# Side-chain edits in an antibody Fv modelled against a DivIVA domain protein

The target is a DivIVA domain protein from Streptosporangiaceae.

Target sequence: MFRPARFGMGYHEDEVDAFLDRVVATLRGTAEHPLTAQDVRDAMFTTVVLRTGYAIDEVDALLAEIAGLLERHGTPPCRQAVKRA

Starting Fv, numbered sequentially along each chain: VH: EVQLVESGGDLVKPGGSLKLSCAASGFTFSDYDMSWVRQTPDKRLEWVATIDSDGSYTYYPDTVKGRFTISRDNAKNTLYLQMSSLKSEDTAMYYCTREGEYGSDLDGVIAYWGQGTSVTVSS VL: NIMMTQSPSSLAVSAGEKVTMNCKSSQSASLQRLLQKYLAWYQQKPGQSPKLLIYWVSNRYSGVPDRFTGSGSGTDFTLTISSVQTEDLAVYYCHQVISYYPHTFGGGTKLEIK

Predicted starting complex, target first:
């Protein structure tokens, strides 16, 4: 997914991966707790130095694009909640 | 077996209105999101509208938003597309489509297409 | 919004030949890597409605022959027919599929059999 941050500080890979799974579910309308643009901007991840992490600049750039997408189109409603009605 | 049969296509003048219908059979209609996709004379495919399984949410591209309304009657197993303010650019074959099951690997993917109904907008 | 560009626009081959056609997304590389798996291919034979061929980049839909192979990642995707049959005469479309956002079909690749 992202360039490894081998010689510097990087984001914890599992935390980023879990958050991005929530982003994809949000964009598809299948998230029970959809993320807003602000939720994406406020996302925080543990940084790592002595082990492999994701390049901070690449993760931040992607999250900024996703936040912009969610601002433009709005957070999709959860389709599961709609089907209960 | 899944069947989707469109009807209501016609020749109309610019600015006119037309309502398309799609009769669905061979599946539990109320379980599935449905869409309209059109094919223009140059053979391009364009998504036109999506409606969720109980009709609570509808989605449109900017090209038709405000002019087209997708609706469904789950008691009659029928999908509709109300078109108004028609333009020559709306000339196309209109397909009724069933989206894949909510949450599955096929969600959003169009496995079933009707035969299409032809709409021509010409002066 | 996403543009899907297909190439070539048309090609003609003899039965039994291998065919490769391409689909390229205009989405940014970062966002496309996140969403890349939501790509499908459709086949439309003359006088017929489109039919689903491939979903999730490389998964053949039920009943699709093994000669059809989808592949790709990022912004670049490929449909390959390993040994073209006469019934494969069709236009092939790629499609990026995200339920709540505008989604687009490619312009199509027309396959003809010499």
């Amino acid at each position: 997914m992202f360039r490894p941050a081998r010689f510097g500080m990087g984001y914890h890979e599992d935390e980023v991966d879990a958050f991005l799974d929530r982003v994809v579910a949000t964009l598809r309308g299948t998230a029970e707790h959809p993320l807003t643009a602000q939720d994406v901007r406020d996302a925080m991840f543990t940084t790592v130095v002595l082990r492999t992490g994701y390049a901070i600049d690449e993760v931040d750039a992607l999250l900024a694009e996703i936040a912009g997408l969610l601002e433009r189109h709005g957070t999709p409603p959860c389709r599961q909640a709609v089907k209960r009605a | 077996e899944v069947q989707l049969v469109e009807s209501g296509g016609d020749l109309v003048k610019p600015g006119g209105s037309l309502k398309l219908s799609c009769a669905a059979s061979g599946f539990t209609f109320s379980d599935y999101d449905m869409s309209w996709v059109r094919q223009t004379p140059d053979k391009r495919l364009e998504w036109v509208a999506t409606i969720d399984s109980d009709g609570s949410y509808t989605y449109y591209p900017d090209t038709v938003k405000g002019r087209f309304t997708i609706s469904r009657d789950n008691a009659k197993n029928t999908l509709y597309l109300q078109m108004s303010s028609l333009k020559s650019e709306d000339t196309a074959m209109y397909y009724c489509t069933r989206e894949g099951e909510y949450g599955s690997d096929l969600d959003g993917v169009i496995a079933y297409w009707g035969q299409g109904t032809s709409v021509t907008v010409s002066s | 919004n996403i543009m899907m560009t297909q190439s070539p626009s048309s090609l003609a081959v003899s039965a039994g030949e291998k065919v490769t056609m391409n689909c390229k997304s205009s989405q940014s590389a970062s966002l496309q890597r996140l969403l890349q798996k939501y790509l499908a291919w459709y086949q439309q034979k003359p006088g017929q409605s489109p039919k689903l061929l491939i979903y999730w980049v490389s998964n053949r839909y039920s009943g699709v022959p093994d000669r059809f192979t989808g592949s790709g990642s990022g912004t670049d995707f490929t449909l390959t027919i390993s040994s073209v049959q006469t019934e494969d005469l069709a236009v092939y479309y790629c499609h990026q599929v995200i339920s709540y956002y505008p989604h687009t079909f490619g312009g199509g690749t027309k396959l003809e059999i010499k």

All structures and effects on binding described here are computational predictions, and none has been measured.

## Aromatic contacts near target Arg28 and Arg79

The first variant carries VL Tyr38Trp, in CDR-L1, where the tyrosine rests against target Val24 and Arg28. In comparison to the starting design, it shows essentially no change in predicted affinity. Tryptophan touches the same two residues, suggesting that either ring can cover this patch of helix. The starting Fv remains the working design.

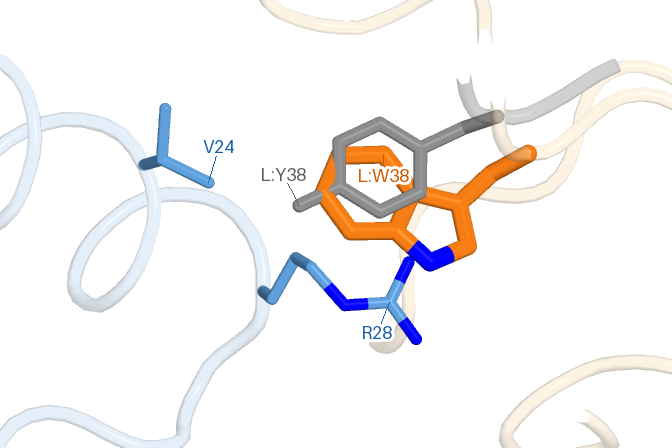
VL Tyr38Trp beside target Val24 and Arg28, with the old side chain in gray, the new one in orange and target residues in blue. Throughout, dashed lines are the polar contacts of just the one model drawn; the text follows the consensus of the predictions, so the two can differ.

The next variant combines VH Tyr102Phe with VL Ser28Ile/Ser99Lys/Tyr101Glu. VH Tyr102, in CDR-H3, packs against target Thr30, Arg79 and Gln80. VL Ser28 hydrogen-bonds to target Glu65, VL Ser99 has no stable partner, and VL Tyr101 grazes target His73 and Pro76. In short, predicted binding is about the same. The pose shifts, VL Ile28 trades the hydrogen bond for packing, and VL Lys99 reaches target Arg28 and Gly29. VH Phe102 loses target Gln80, and VH Asp107 loses its salt bridge to target Arg79. Gains and losses may cancel, and the edits are dropped.

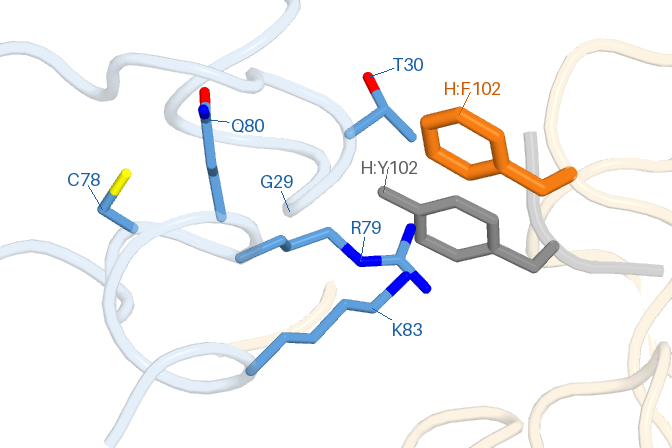
VH Tyr102Phe near target Thr30, Arg79 and Gln80.

VL Tyr100Trp/Tyr101Phe alters two CDR-L3 rings, the first lying against target Arg28, Pro76 and Arg79 and the second skimming His73 and Pro76. The variant is expected to attach about as firmly as the working design. VL Trp100 contacts target Pro77 and Arg79, while VL Phe101 settles onto His73 and Pro76. This proline-rich stretch seems to accept several arrangements of flat rings, and the working design stands.

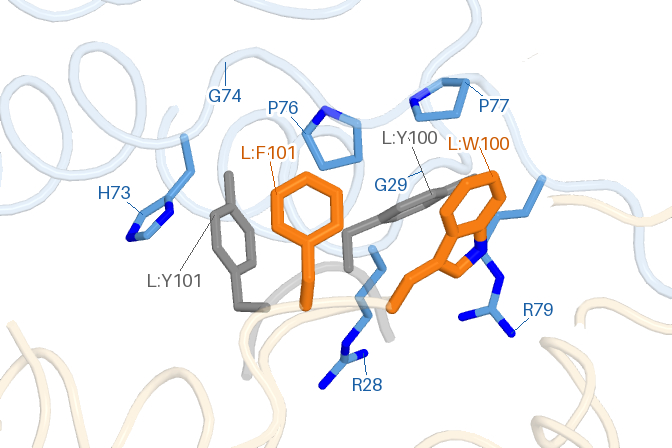
VL Tyr100Trp/Tyr101Phe near target Arg28, His73, Pro76, Pro77 and Arg79.

## CDR-L1 and CDR-L3 along the target helices

VH Asp54Ala is paired with VL Leu34Phe/Leu35Tyr/Tyr38Glu. VL Leu34 sits against target Met1, Leu20 and Val24, and VL Tyr38 against Val24 and Arg28. VL Leu35 and VH Asp54 only brush target Leu27 and Lys83, respectively. This variant is predicted to bind far worse than the working design and is discarded. It has no reliable modelled pose. Two bulky rings and a new charge may disrupt the hydrophobic patch, but their effects cannot be separated.

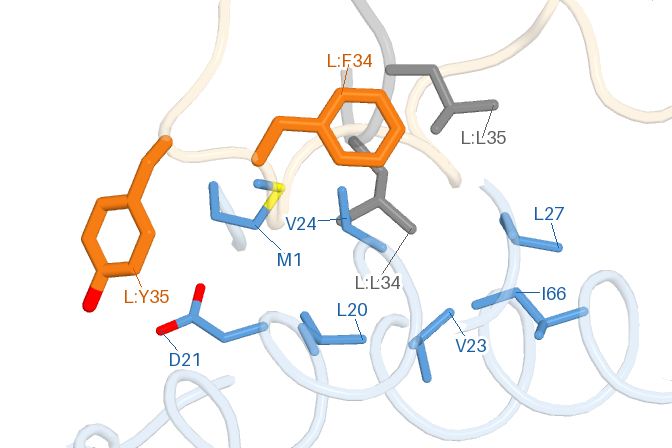
VL Leu34Phe/Leu35Tyr, laid onto the earlier design's pose, near target Met1, Leu20, Val24 and Leu27.

Another variant joins VH Ser56Thr to VL Tyr38Asn/Ile98Thr/Tyr100Gly. VH Ser56 makes no lasting contact, and VL Ile98 lightly touches target Leu27. The two VL tyrosines both lie on target Arg28 and between them also cover Val24, Pro76 and Arg79. Introduced into the working design, these edits produce a predicted loss in binding and are not kept. The placement of the Fv becomes uncertain, plausibly because both rings that pack on the arginine are gone.

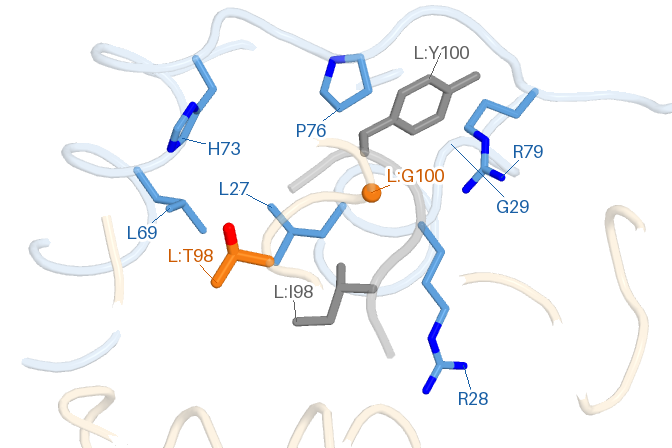
VL Tyr100Gly/Ile98Thr near target Leu27, Arg28, Pro76 and Arg79.

Consider next VL Ser30Tyr/Leu34Arg/Leu35Ser/Tyr100Leu. In order, the original residues meet target Leu62; the Met1, Leu20 and Val24 patch; the edge of Leu27; and Arg28, Pro76 and Arg79. The combination greatly hurts predicted binding and is set aside. No dependable pose emerges. Charged and polar groups facing a nonpolar surface are a possible cause, although the other two edits may contribute.

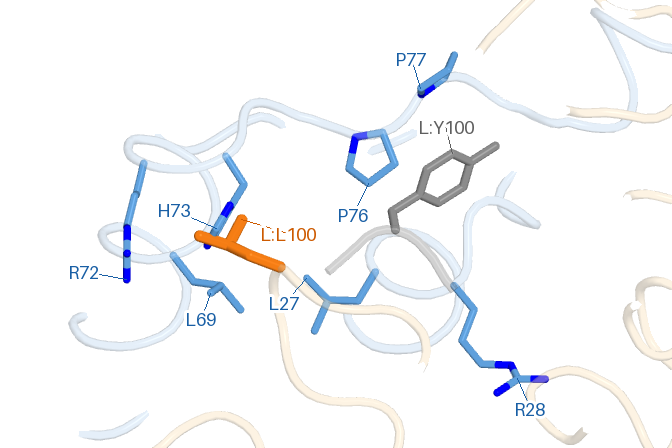
VL Tyr100Leu, laid onto the earlier design's pose, near target Arg28, His73, Pro76 and Pro77.

VL Pro102Leu replaces a CDR-L3 proline that lies against target His73. Relative to the working design, the variant shows a large gain in predicted affinity and takes its place. Leucine keeps the same partner, and new contacts appear nearby: VL Ile2 meets target Leu69, VL Gln27 hydrogen-bonds to target Glu65, and VL Tyr101 hydrogen-bonds to the backbone of target His73. Proline constrains the backbone, so its replacement may let the loop settle more closely along this helix.

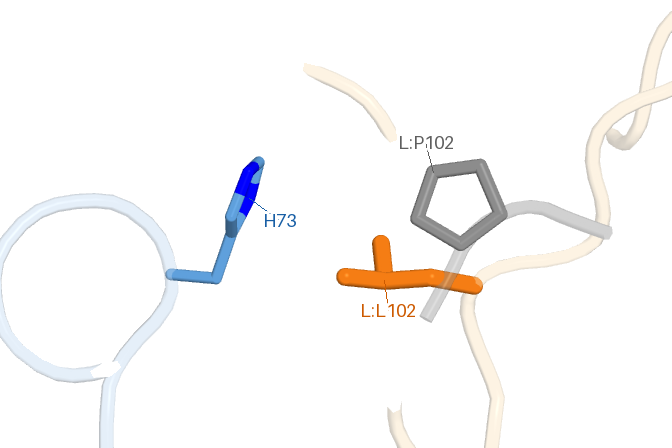
VL Pro102Leu beside target His73.

VL Leu31Ile changes a CDR-L1 residue that packs on target Leu62 and Glu65. The predicted result is weaker binding, so leucine stays. Isoleucine retains only Leu62. VL Ile98 gains target Leu69, but VL Ile2 loses it, and hydrogen bonds from VL Gln27 and the VL Ser28 backbone to target Glu65 disappear. Branching closer to the backbone probably disturbs the fit of the loop, despite the identical side-chain size.

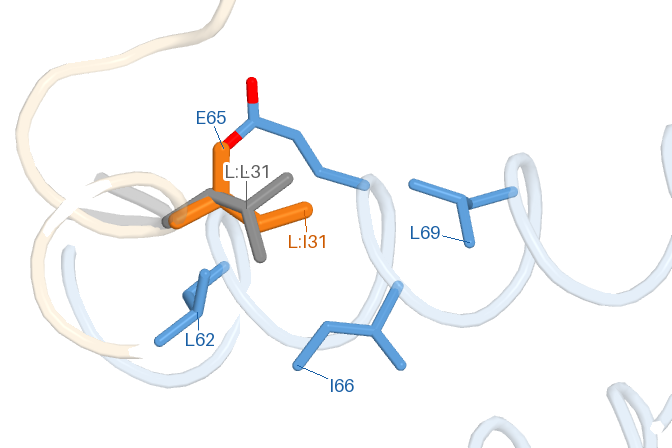
VL Leu31Ile near target Leu62, Glu65, Ile66 and Leu69.

## The Arg79 region and the Leu20–Val24 patch of the target

VH Tyr102Arg replaces a ring that now touches target Thr30, Arg79 and Ala81. The variant is predicted to hold the target about as firmly as before and is not adopted. The new arginine packs against target Arg79 despite their like charges, and the salt bridge from VH Asp107 to that residue is lost. These contacts do not explain the neutral outcome, though they suggest a tolerant position.

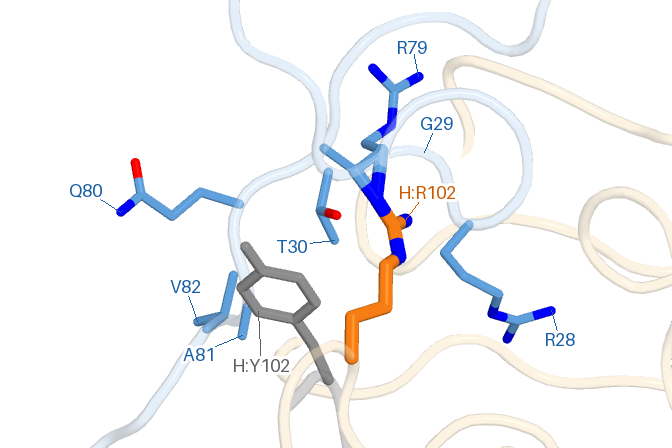
VH Tyr102Arg near target Thr30, Arg79 and Ala81.

VL Leu34Trp enlarges the CDR-L1 side chain resting on target Leu20 and Val24. As modelled, the variant binds far worse than the working design, which retains leucine. Tryptophan reaches both residues, and VL Ser99 gains a backbone hydrogen bond to target Arg28. However, VL Leu35 loses target Leu27, VL Ile2 loses Leu69, and VL Gln27 loses its hydrogen bond to Glu65. The large ring may prop the light chain away from the helices.

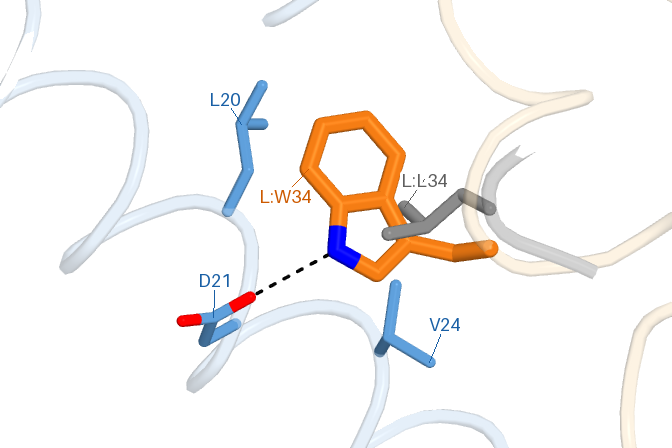
VL Leu34Trp near target Leu20, Asp21 and Val24, with the old binder laid onto the new pose.

VH Tyr57Asp and VL Ser99Val are introduced together. The CDR-H2 tyrosine packs on target Pro77, while the CDR-L3 serine only skirts target Leu27, Arg28 and Pro76. The pair produces a predicted gain in binding and enters the working design. VH Asp57 keeps the Pro77 contact, and VL Val99 packs on Pro76. VH Asp54 gains target Gln80, and VH Tyr102 exchanges target Arg79 for Val82. Valine suits a nonpolar proline ring, and aspartate may suit the nearby positive charge, but neither edit is tested alone.

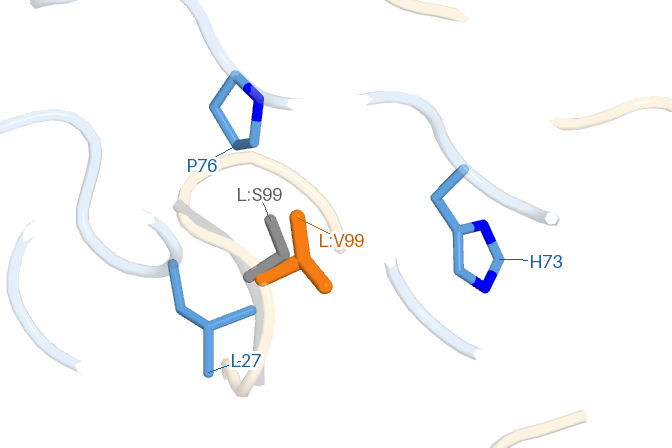
VL Ser99Val near target Leu27, His73 and Pro76.

VH Asp31Asn/Tyr59Arg comes next, with VL Ile98Asp/Val99Ile. VH Asp31 grazes target Arg84, and VH Tyr59 lies on Pro77. VL Ile98 brushes target Leu27, Arg28 and Leu69, and VL Val99 packs on Pro76. These edits sharply reduce computed binding and are rejected. The pose shifts, VH Arg59 sits near the like-charged target Arg79, VL Asp98 has no steady partner, and VL Ile99 turns to target Leu27. VH Glu101 gains a salt bridge to target Arg84, but VH Asp107 loses its bridge to Arg79. Poorly placed charges may contribute to the decline.

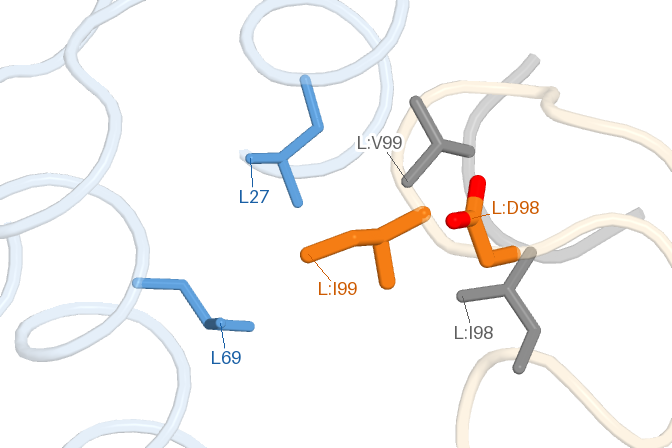
VL Val99Ile/Ile98Asp near target Leu27 and Leu69, with the old binder laid onto the new pose.

## Polar contacts and neighbouring packing

VH Ser56Gly/Asp107Gly is combined with VL Ser28Gly/Leu34Lys. VH Ser56 skims target Gln80, and VH Asp107 forms salt bridges with Arg28 and Arg79. VL Ser28 hydrogen-bonds to target Glu65, and VL Leu34 covers Met1, Leu20 and Val24. Compared with the working design, the variant shows a large loss of predicted affinity and is abandoned. Its pose cannot be assigned with confidence. Lost polar anchors, more flexible loops and a lysine facing a hydrophobic patch are all plausible causes.

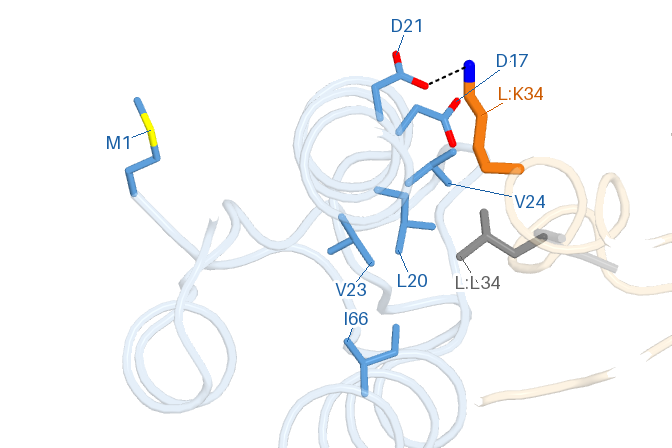
VL Leu34Lys near target Met1, Leu20, Asp21 and Val24.

VL Arg33Met removes a CDR-L1 side chain that hydrogen-bonds to the backbone of target Met1. The expected result is little or no change in binding. Methionine makes only a glancing contact there, suggesting that a hydrogen bond to the end of the target chain contributes little. Arginine is retained.

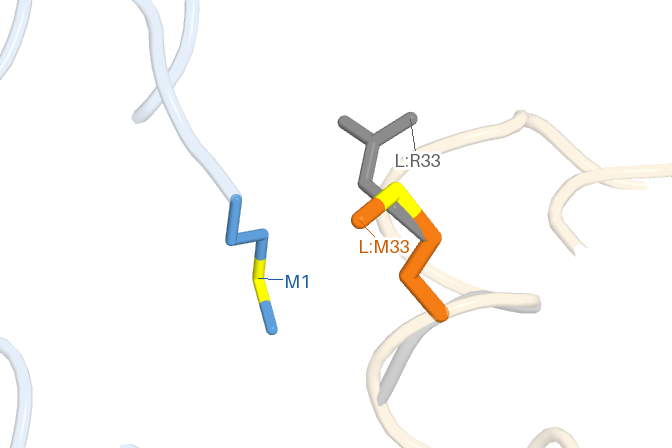
VL Arg33Met beside target Met1.

VH Asp33Lys/Gly108Ala accompanies VL Ser28Asn/Tyr100Trp. The two VH residues lightly touch target Arg79 and Arg28, respectively. VL Ser28 hydrogen-bonds to target Glu65, while VL Tyr100 packs on Arg28 and Arg79 and shares a backbone hydrogen bond with Leu27. This variant is predicted to attach less firmly and is not carried forward. VL Trp100 spreads over a broader surface, including target His73, Pro76 and Pro77, but leaves Arg79. VH Lys33 finds no stable partner, VL Asn28 loses the hydrogen bonds to target Glu65, and VH Asp107 loses its bridge to Arg28. The extra packing apparently fails to offset these losses.

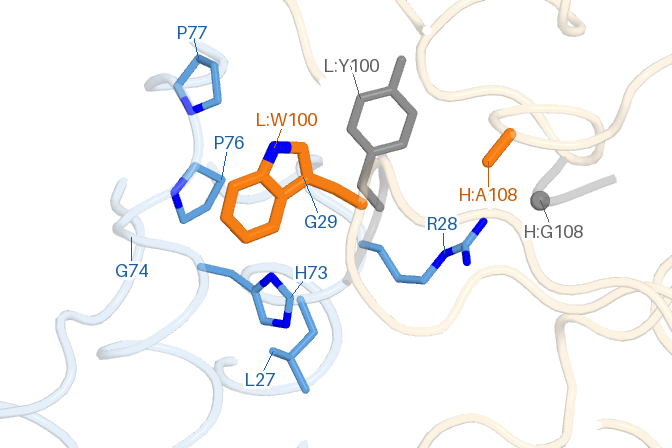
VL Tyr100Trp and VH Gly108Ala near target Leu27, Arg28, His73, Pro76 and Pro77.

## Packing around target Leu27, Leu69 and His73

VH Tyr102Ile is joined to VL Tyr38Trp/Leu39Phe/Ile98Asn. VH Tyr102 touches target Thr30, Ala81 and Val82, and VL Tyr38 touches Arg28. VL Leu39 has no steady target contact, and VL Ile98 grazes target Leu27, Arg28 and Leu69. The variant is predicted to bind better and becomes the working design. VH Ile102 packs on target Arg79, VL Trp38 spans Val24 and Arg28, and VL Phe39 still has no partner. VL Asn98 and VL Val99 both meet target Leu69, and the valine also reaches His73, while VL Ile2 and VL Gln27 lose their contacts with that helix. Closer CDR-L3 packing may help, but no single edit can be credited, and VL Tyr38Trp alone is predicted to be neutral in the starting design.

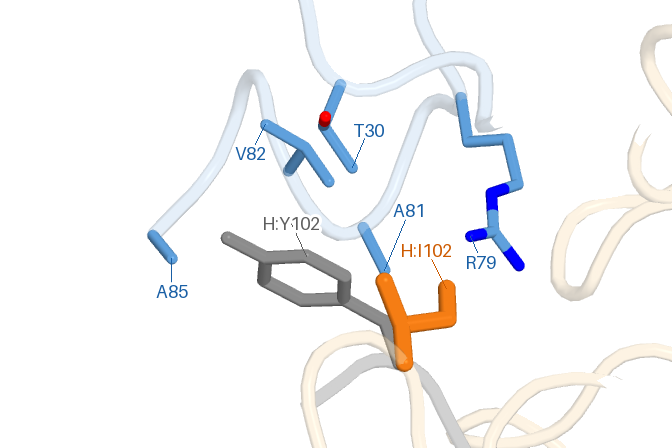
VH Tyr102Ile near target Thr30, Arg79, Ala81 and Val82.

In VL Tyr100Asn/Leu102Ile, the original tyrosine covers target Arg28, Gly29, Pro76 and Arg79, and the leucine lies on His73. Introduced into the working design, the pair lowers predicted binding and is dropped. VL Asn100 preserves the backbone hydrogen bond with target Leu27 but no longer covers Arg28 or Gly29. VL Ile102 keeps target His73, while VL Asn98 loses Leu69. The missing ring is a likely cause, although the isoleucine may also alter the loop.

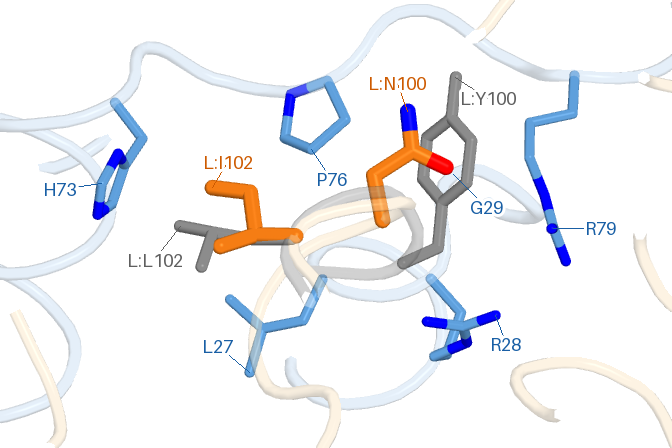
VL Tyr100Asn/Leu102Ile near target Arg28, Gly29, His73, Pro76 and Arg79.

VL Leu31Ile/Leu35Asn changes two CDR-L1 leucines, the first against target Leu62 and Glu65 and the second against Leu27. Together the edits severely weaken predicted binding and are not kept. The modelled pose is unreliable. VL Leu31Ile alone causes a smaller predicted loss in an earlier working design, which suggests an added cost for placing asparagine against target Leu27.

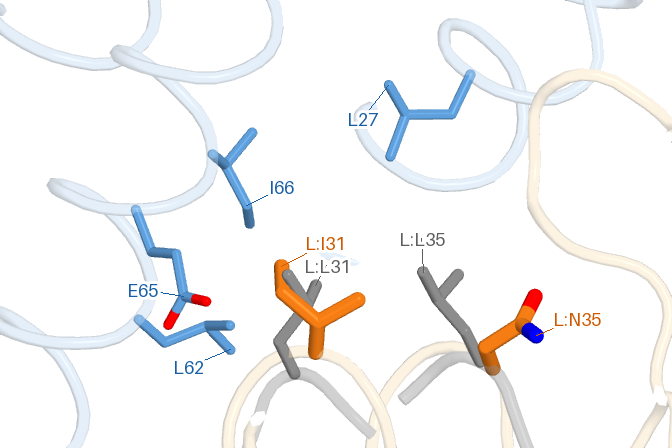
VL Leu31Ile/Leu35Asn near target Leu27, Leu62, Glu65 and Ile66.

## The interface as a whole

The best design carries VH Tyr57Asp/Tyr102Ile and VL Tyr38Trp/Leu39Phe/Ile98Asn/Ser99Val/Pro102Leu. It has a confidently modelled interface and is predicted to bind far better than the starting Fv.

Its sequence is: VH: EVQLVESGGDLVKPGGSLKLSCAASGFTFSDYDMSWVRQTPDKRLEWVATIDSDGSDTYYPDTVKGRFTISRDNAKNTLYLQMSSLKSEDTAMYYCTREGEIGSDLDGVIAYWGQGTSVTVSS VL: NIMMTQSPSSLAVSAGEKVTMNCKSSQSASLQRLLQKWFAWYQQKPGQSPKLLIYWVSNRYSGVPDRFTGSGSGTDFTLTISSVQTEDLAVYYCHQVNVYYLHTFGGGTKLEIK

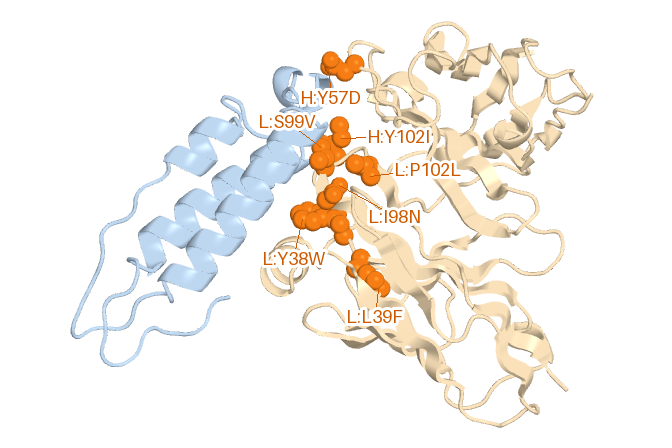
The whole final complex, with the target in pale blue, the binder in pale orange and side chains that differ from the start as orange spheres.

The predictions favor a row of CDR-L1 leucines against the target helices: VL Leu31 on Leu62 and Glu65, VL Leu34 on Met1, Leu20 and Val24, and VL Leu35 on Leu27. Shape matters as well as hydrophobicity, since isoleucine at VL 31 and tryptophan at VL 34 each lower predicted binding on their own. In CDR-L3, leucine at VL 102 against target His73 is the clearest single predicted gain. With less certainty, the predictions also favor valine at VL 99 and aromatic rings at VL 38 and VL 100 around target Arg28.

The favored polar contacts pair VH Asp107 with target Arg28 and Arg79, VH Asp33 with target Arg79, and VL Ser28 with target Glu65, though none is tested in isolation. VH 102 and VL 33 appear more permissive. The predictions argue against bulky, polar or charged replacements for the CDR-L1 leucines, against removing the rings that cover target Arg28, and, more tentatively, against positive charge at VH 33 or VH 59 near target Arg79.